User: How can a small binder suit a site where hydrophobic helix surfaces lie among charged side chains, beside an arginine-bearing loop? My target is an antitoxin Xre-like helix-turn-helix domain-containing protein from Pseudomonas.

Target: MATLATVRPARDLSKEQGVTGLRAALNILDKWQASSEQACRILRISRSTYTRARQRDPAWSVGLDTDQLQRISMVLNIHAALRLLFDNPDNVYGFPAMANHNAFFNGRAPLEIMAQGDMISLYETYRRIDALRGAQW

Starting 70-residue minibinder: NDYLDALLRYHRELMSGEIEELTEDEMREIDSSYRAVRDNPDISDDDKLIAEFMYMVLRSEFEENQRRKQ

Predicted starting complex, target first:
């Protein structure tokens, strides 16, 4: 039964590995046009962490907990699903910011749902986008 | 880019449980896919960072599984 399509819990990573993932996720969020407030809610990071990660200081590191690493992985998984769905980068990066009238999104942009800040909203957004690749719902 | 997409696919499949454990052949494909992305001047720095993170996770999982077998 694949009802959870379960994202394996992120294993503990070194601080360097976590910062790499954090910066990758933030780059994706920027291309999705997420505000700083939205990005911080999606990844559950402080504004200070957001600012420091974006400065790209190679000496800076931060410890991320399991929940934060799972959120980073989820952002990357959503990005991967969009790349399979669309060949055009304008659609890969534009789709999350566009109002979506599928019942789950109900006229809201996927990014708005993701930015509610809970893991279930982020996970359900991933599931709904990933399902668009399949022939069945 | 096919190589970046391969890294993303392995990561998704490992995290979802579709792959329980990376084989040595799979890890060799992952290694070469990462190098192809890293060394390609036409791939953006943002995509290279994604590839680097995917590679770190996949290699960490492979090495941990190898340790458990000892």

Advisor: It has to cover nonpolar surface while accommodating those charges. Initially, binder helix 3 lies against target residues including Thr20, Ile28 and Leu76, while helix 1 reaches target Arg8, Ala80 and Arg83. All structures and binding outcomes here are computational estimates, not measurements.

User: What does p.Glu61Asp do in binder helix 3?

Advisor: It is predicted to be harmless, and the starting design remains the current lead. Glu61 only grazes target Arg8 and Arg11, and the shorter Asp keeps the charge and still brushes Arg8, so little seems at stake.

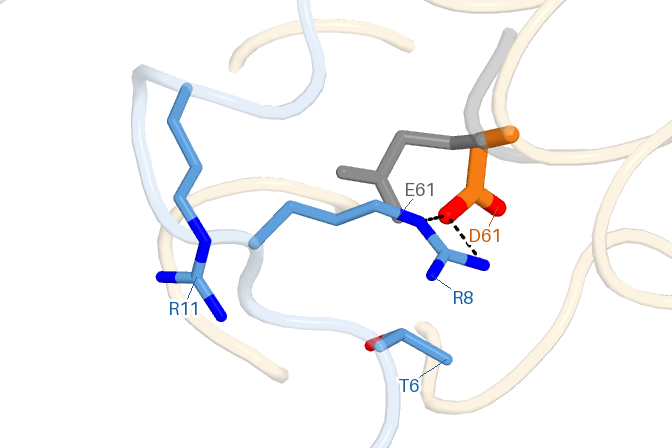
Binder p.Glu61Asp, with the old side chain gray, the new one orange, and target Thr6, Arg8 and Arg11 blue. The close-ups each come from a single predicted structure, whose polar contacts are dashed; a bond that most other predictions lack is treated as absent in the text.

User: What about p.Leu14Tyr, p.Met15Val and p.Ser16Thr together in helix 1?

Advisor: This mutant outperforms the start in silico and becomes the current lead. Tyr14 rests against target Arg8, which Leu only skimmed. Val15 replaces methionine's packing there with a hydrogen bond between backbones. Thr16 trades serine's faint contact with target Thr6 for packing against target Tyr126, and binder His11 now meets target Ser73. The helix may sit more snugly, but no single mutation can take the credit.

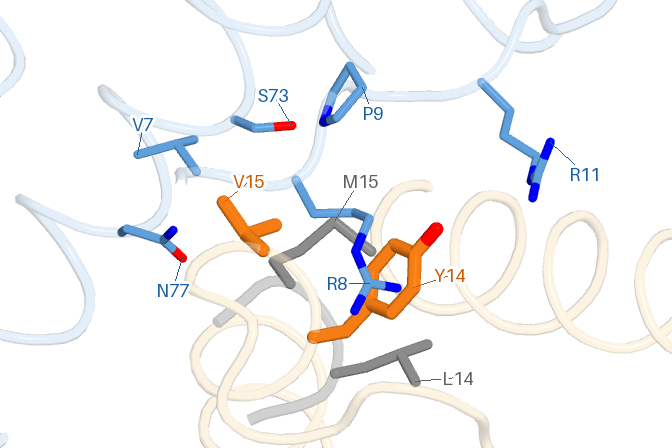
Binder p.Met15Val and p.Leu14Tyr with target Arg8, Pro9 and Ser73.

User: How do p.Leu49Phe, p.Glu52Arg and p.Met54Gln fare in helix 3?

Advisor: They bring a large predicted loss. In the current lead, Leu49 covers target Thr20, Arg23 and Ala24, Glu52 meets target Thr20, and Met54 meets target Leu76. The mutant cannot be placed reliably, so added bulk, reversed charge and lost hydrophobicity are only possible causes.

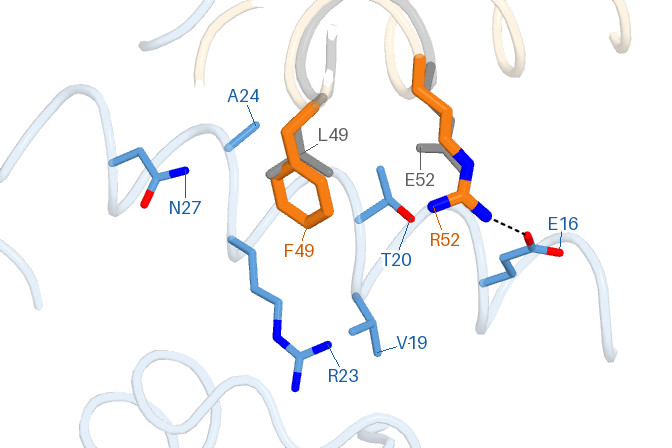
Binder p.Leu49Phe and p.Glu52Arg with target Thr20, Arg23 and Ala24.

User: And p.Tyr14Phe?

Advisor: The modelled interaction is essentially unchanged, and Tyr14 stays. Phe still lies against target Arg8 and adds a backbone hydrogen bond to it. Either ring offers arginine a flat face, so the hydroxyl appears dispensable.

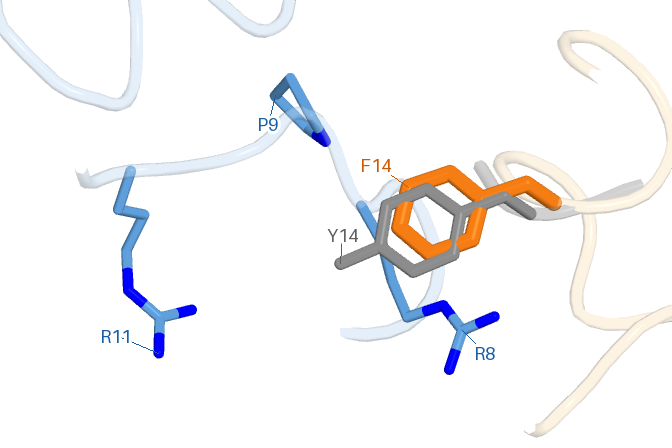
Binder p.Tyr14Phe with target Arg8, Pro9 and Arg11.

User: What about p.Tyr14Lys at the same position?

Advisor: The modelled interaction gets weaker. Ring packing against target Arg8 gives way to a positive charge near that arginine, suggesting repulsion. Elsewhere, target Arg83 switches its salt bridge from binder Asp47 to Asp5.

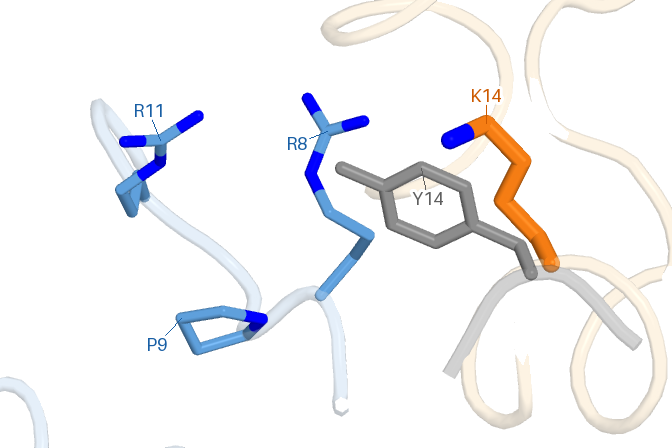
Binder p.Tyr14Lys with target Arg8, Pro9 and Arg11.

User: What follows from p.Ile19Glu in the loop, with p.Ile50Tyr and p.Met54Leu in helix 3?

Advisor: The combination is predicted to be very harmful. Glu19 loses isoleucine's backbone hydrogen bond to target Arg8, and Leu54 loses methionine's contact with target Leu76. Tyr50 keeps the packing against target Ile28 and Leu76, and hydrogen-bonds to target His79 and the Leu76 backbone. Binder Glu52 also approaches the like-charged target Glu16. The new bonds apparently cannot offset the damage, whose source is not isolated.

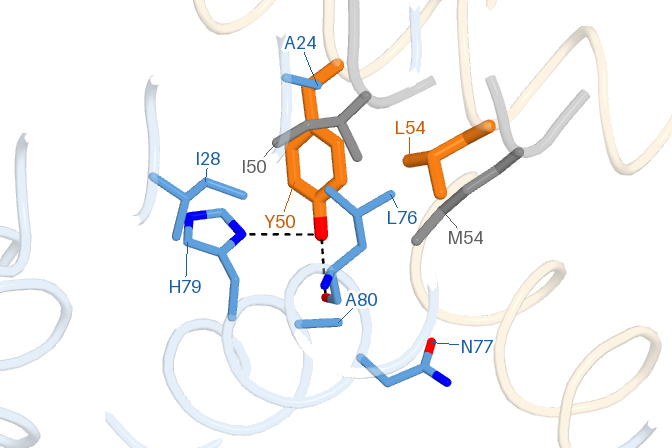
Binder p.Ile50Tyr and p.Met54Leu with target Ile28, Leu76 and His79.

User: Suppose p.Tyr14Phe comes with p.Val15Arg and p.Thr16Ser?

Advisor: That mutant underperforms by a wide margin in silico. Phe14 and Arg15 both engage target Arg8, and Arg15 also reaches target Pro9 and Ala10. However, Ser16 gives up target Tyr126, and binder Ile50 leaves target Leu76. Since Phe14 alone is tolerated, suspicion falls on the added positive charge near the target's arginines, the missing threonine methyl, or both.

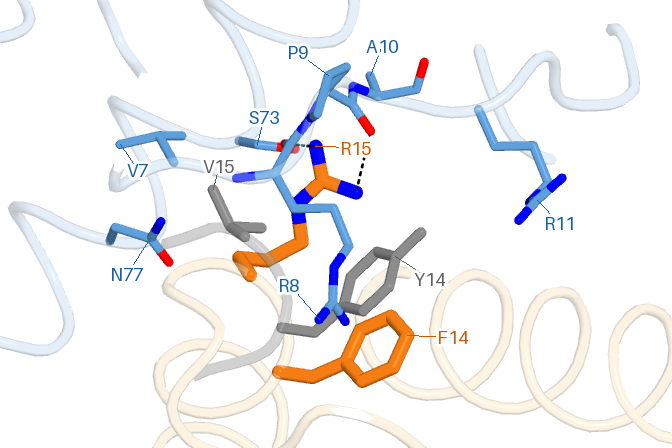
Binder p.Val15Arg and p.Tyr14Phe with target Arg8, Pro9 and Ala10.

User: How does p.Glu52Leu compare?

Advisor: It gives a predicted loss. Both Glu and Leu lean against target Thr20, so the contacts do not explain the difference.

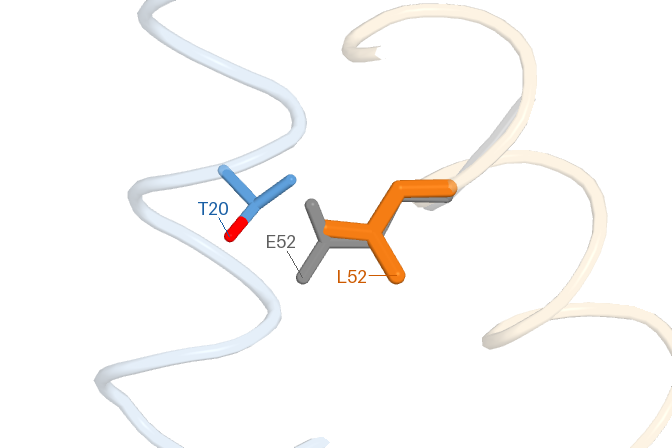
Binder p.Glu52Leu with target Thr20.

User: What happens with p.Ser60Tyr, further along helix 3?

Advisor: The modelled interaction gets much weaker. Ser60 lightly brushes target Asp12 and Leu13, whereas Tyr presses against Asp12. Binder His11 loses target Ser73, although new bonds form to target Arg8 and Arg83. The large ring may be nudging the binder out of position.

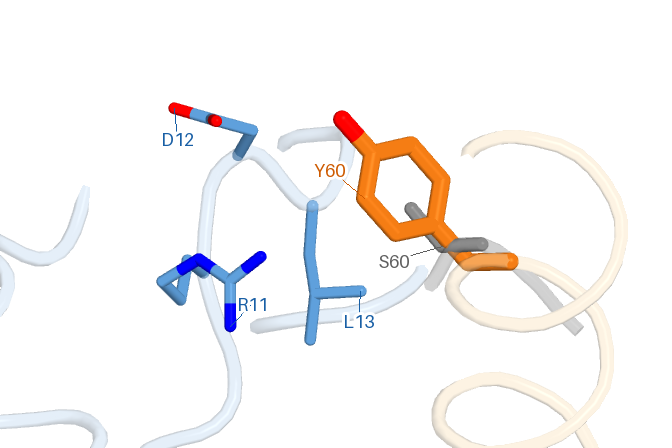
Binder p.Ser60Tyr with target Arg11, Asp12 and Leu13.

User: And p.Phe53Met, in the same helix?

Advisor: A large predicted loss follows. Phe53 nestles among target Leu13, Thr20, Gly21, Ile72 and Leu76, while the mutant has no dependable bound arrangement. Methionine is also hydrophobic, so this pocket may need the shape and rigidity of a ring.

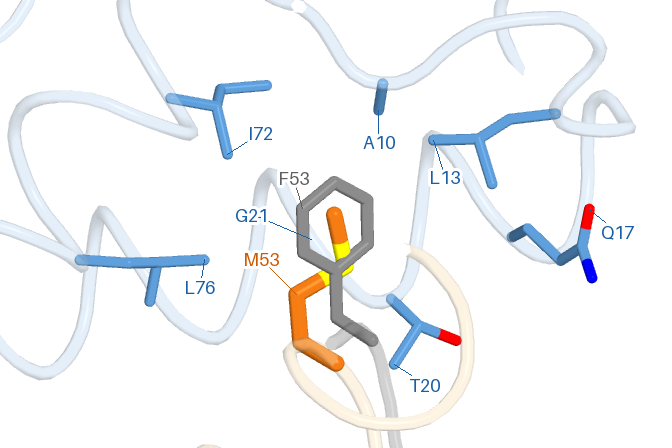
Binder p.Phe53Met with target Leu13, Gly21, Ile72 and Leu76.

User: What does p.Met56Ala do?

Advisor: It is predicted to be helpful and joins the current lead. Met56 touches target Gln17 and Thr20, while Ala keeps only Gln17. Binder Leu49 and Phe53 also leave target Thr20, and binder Arg67 gains a salt bridge to target Asp12. A smaller side chain may let helix 3 settle differently.

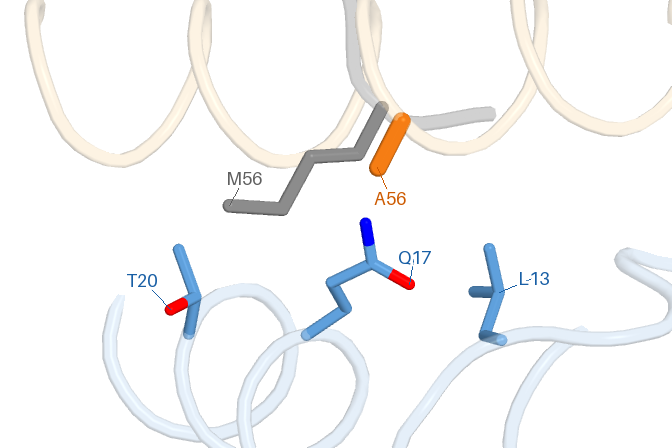
Binder p.Met56Ala with target Leu13, Gln17 and Thr20.

User: On that background, what about p.Phe53His?

Advisor: It performs about equally in silico, so Phe53 stays. Phe contacts target Leu13, Gly21, Leu69, Ile72 and Leu76. His sits against target Thr20, Gly21 and Leu76 and hydrogen-bonds to the backbone of target Gln17 and Gly21. This fits a preference for a flat ring, with polar bonds perhaps compensating for reduced hydrophobic contact.

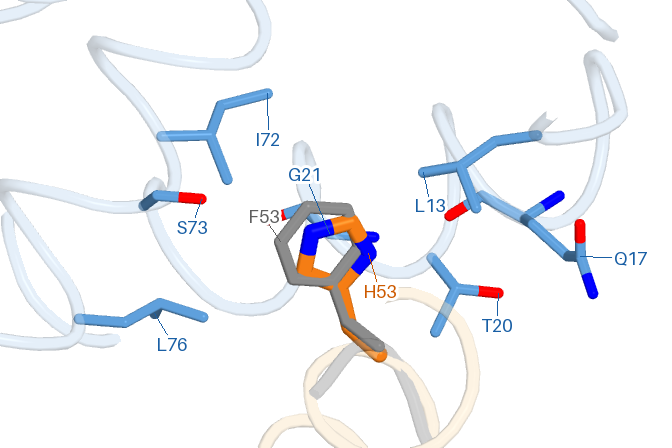
Binder p.Phe53His with target Gln17, Thr20, Gly21 and Leu76.

User: How about p.Leu4Asp, early in helix 1?

Advisor: The prediction hardly moves, and Leu4 is retained. Leu only skims target Arg83, and Asp finds no lasting partner. Contacts elsewhere are both gained and lost, but this position looks peripheral.

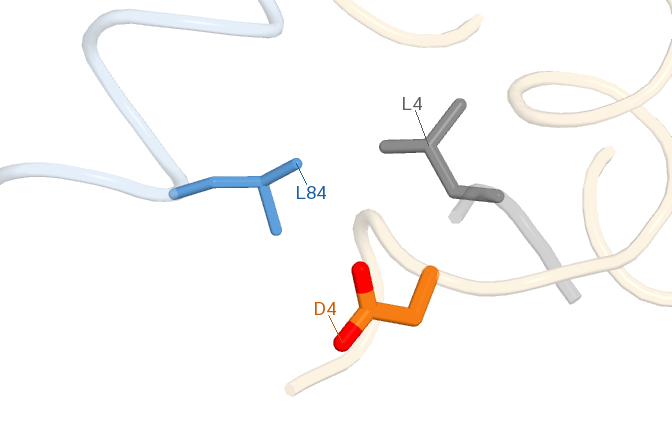
Binder p.Leu4Asp with target Leu84, the old binder overlaid on the new pose.

User: What comes of combining p.Arg12Tyr, p.Ile50Val and p.Phe53Gly?

Advisor: This mutant underperforms severely in silico, and its placement is uncertain. It removes binder Arg12's charge from near target Arg133, but also shortens the side chain meeting target Ile28 and Leu76 and deletes the pocket-filling ring. Losing that ring is a plausible cause, and glycine can destabilize helices, though the effects cannot be separated.

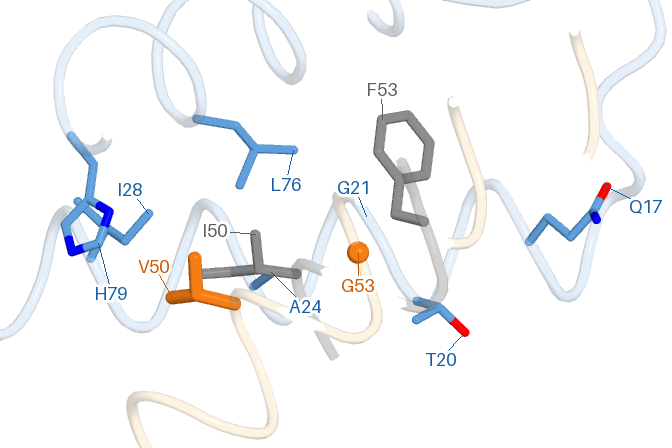
Binder p.Phe53Gly and p.Ile50Val with target Gly21, Ile28 and Leu76.

User: And p.Glu20Gln in the binder's loop?

Advisor: It is predicted to be neutral and is not carried forward. Both residues hydrogen-bond to target Arg8 through their own backbone, which probably explains why the charge matters little.

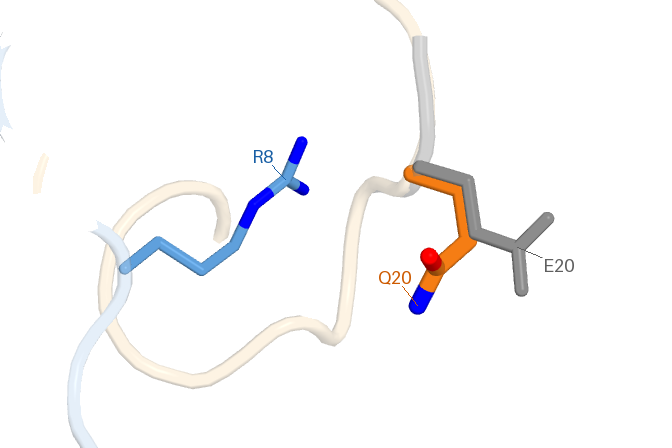
Binder p.Glu20Gln with target Arg8.

User: What does p.Leu8Glu do in helix 1?

Advisor: It yields a predicted gain, making this mutant the current lead. Glu rests against target Ala80 as Leu did, while binder His11 gains a hydrogen bond to target Ser73 and binder Val15 packs against that serine. An acid may suit the surroundings of target Arg83, but Glu8 shows no salt bridge, so the benefit could be indirect.

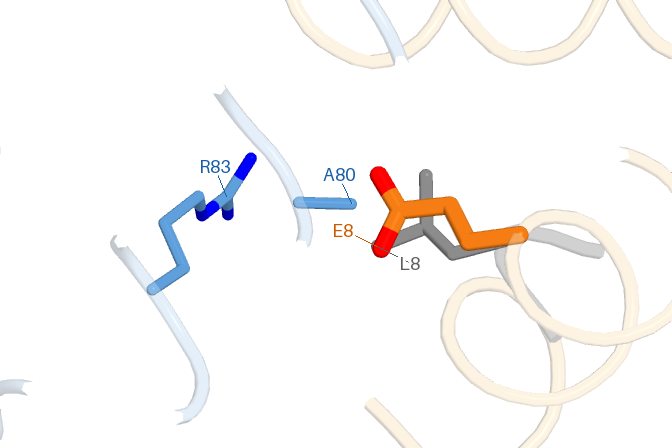
Binder p.Leu8Glu with target Ala80 and Arg83.

User: Which design comes out best overall?

Advisor: The one carrying p.Leu8Glu, p.Leu14Tyr, p.Met15Val, p.Ser16Thr and p.Met56Ala. It far outperforms the start in silico, with a confidently predicted interface.

Final sequence: NDYLDALERYHREYVTGEIEELTEDEMREIDSSYRAVRDNPDISDDDKLIAEFMYAVLRSEFEENQRRKQ

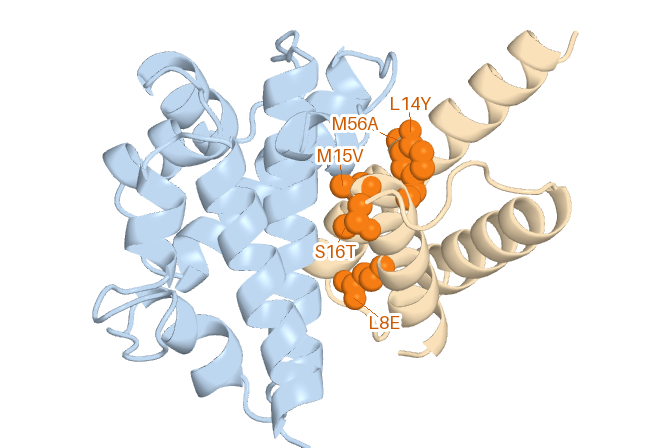
The final complex, with the target pale blue, the binder pale orange, and side chains that differ from the start as orange spheres.

User: So what does this target want from a binder?

Advisor: On binder helix 3, the predictions favor a flat ring at 53, Phe or His, in the pocket by target Gly21 and Leu76. Hydrophobic binder Leu49, Ile50 and Met54 flank it, though none is tested alone. Glu is preferred to Leu at 52, and small residues suit 56 and 60. Binder Asp46 and Asp47 supply salt bridges to target Lys31 and Arg83.

On binder helix 1, they favor Glu8, an aromatic residue at 14 against target Arg8, and Val15 together with Thr16. Binder His11 hydrogen-bonds to target Ser73 and Asn77, while the binder backbone at 15, 19 and 20 holds target Arg8.

The predictions argue against positive charge beside that arginine, a bulky ring at binder position 60, and removing the ring at 53.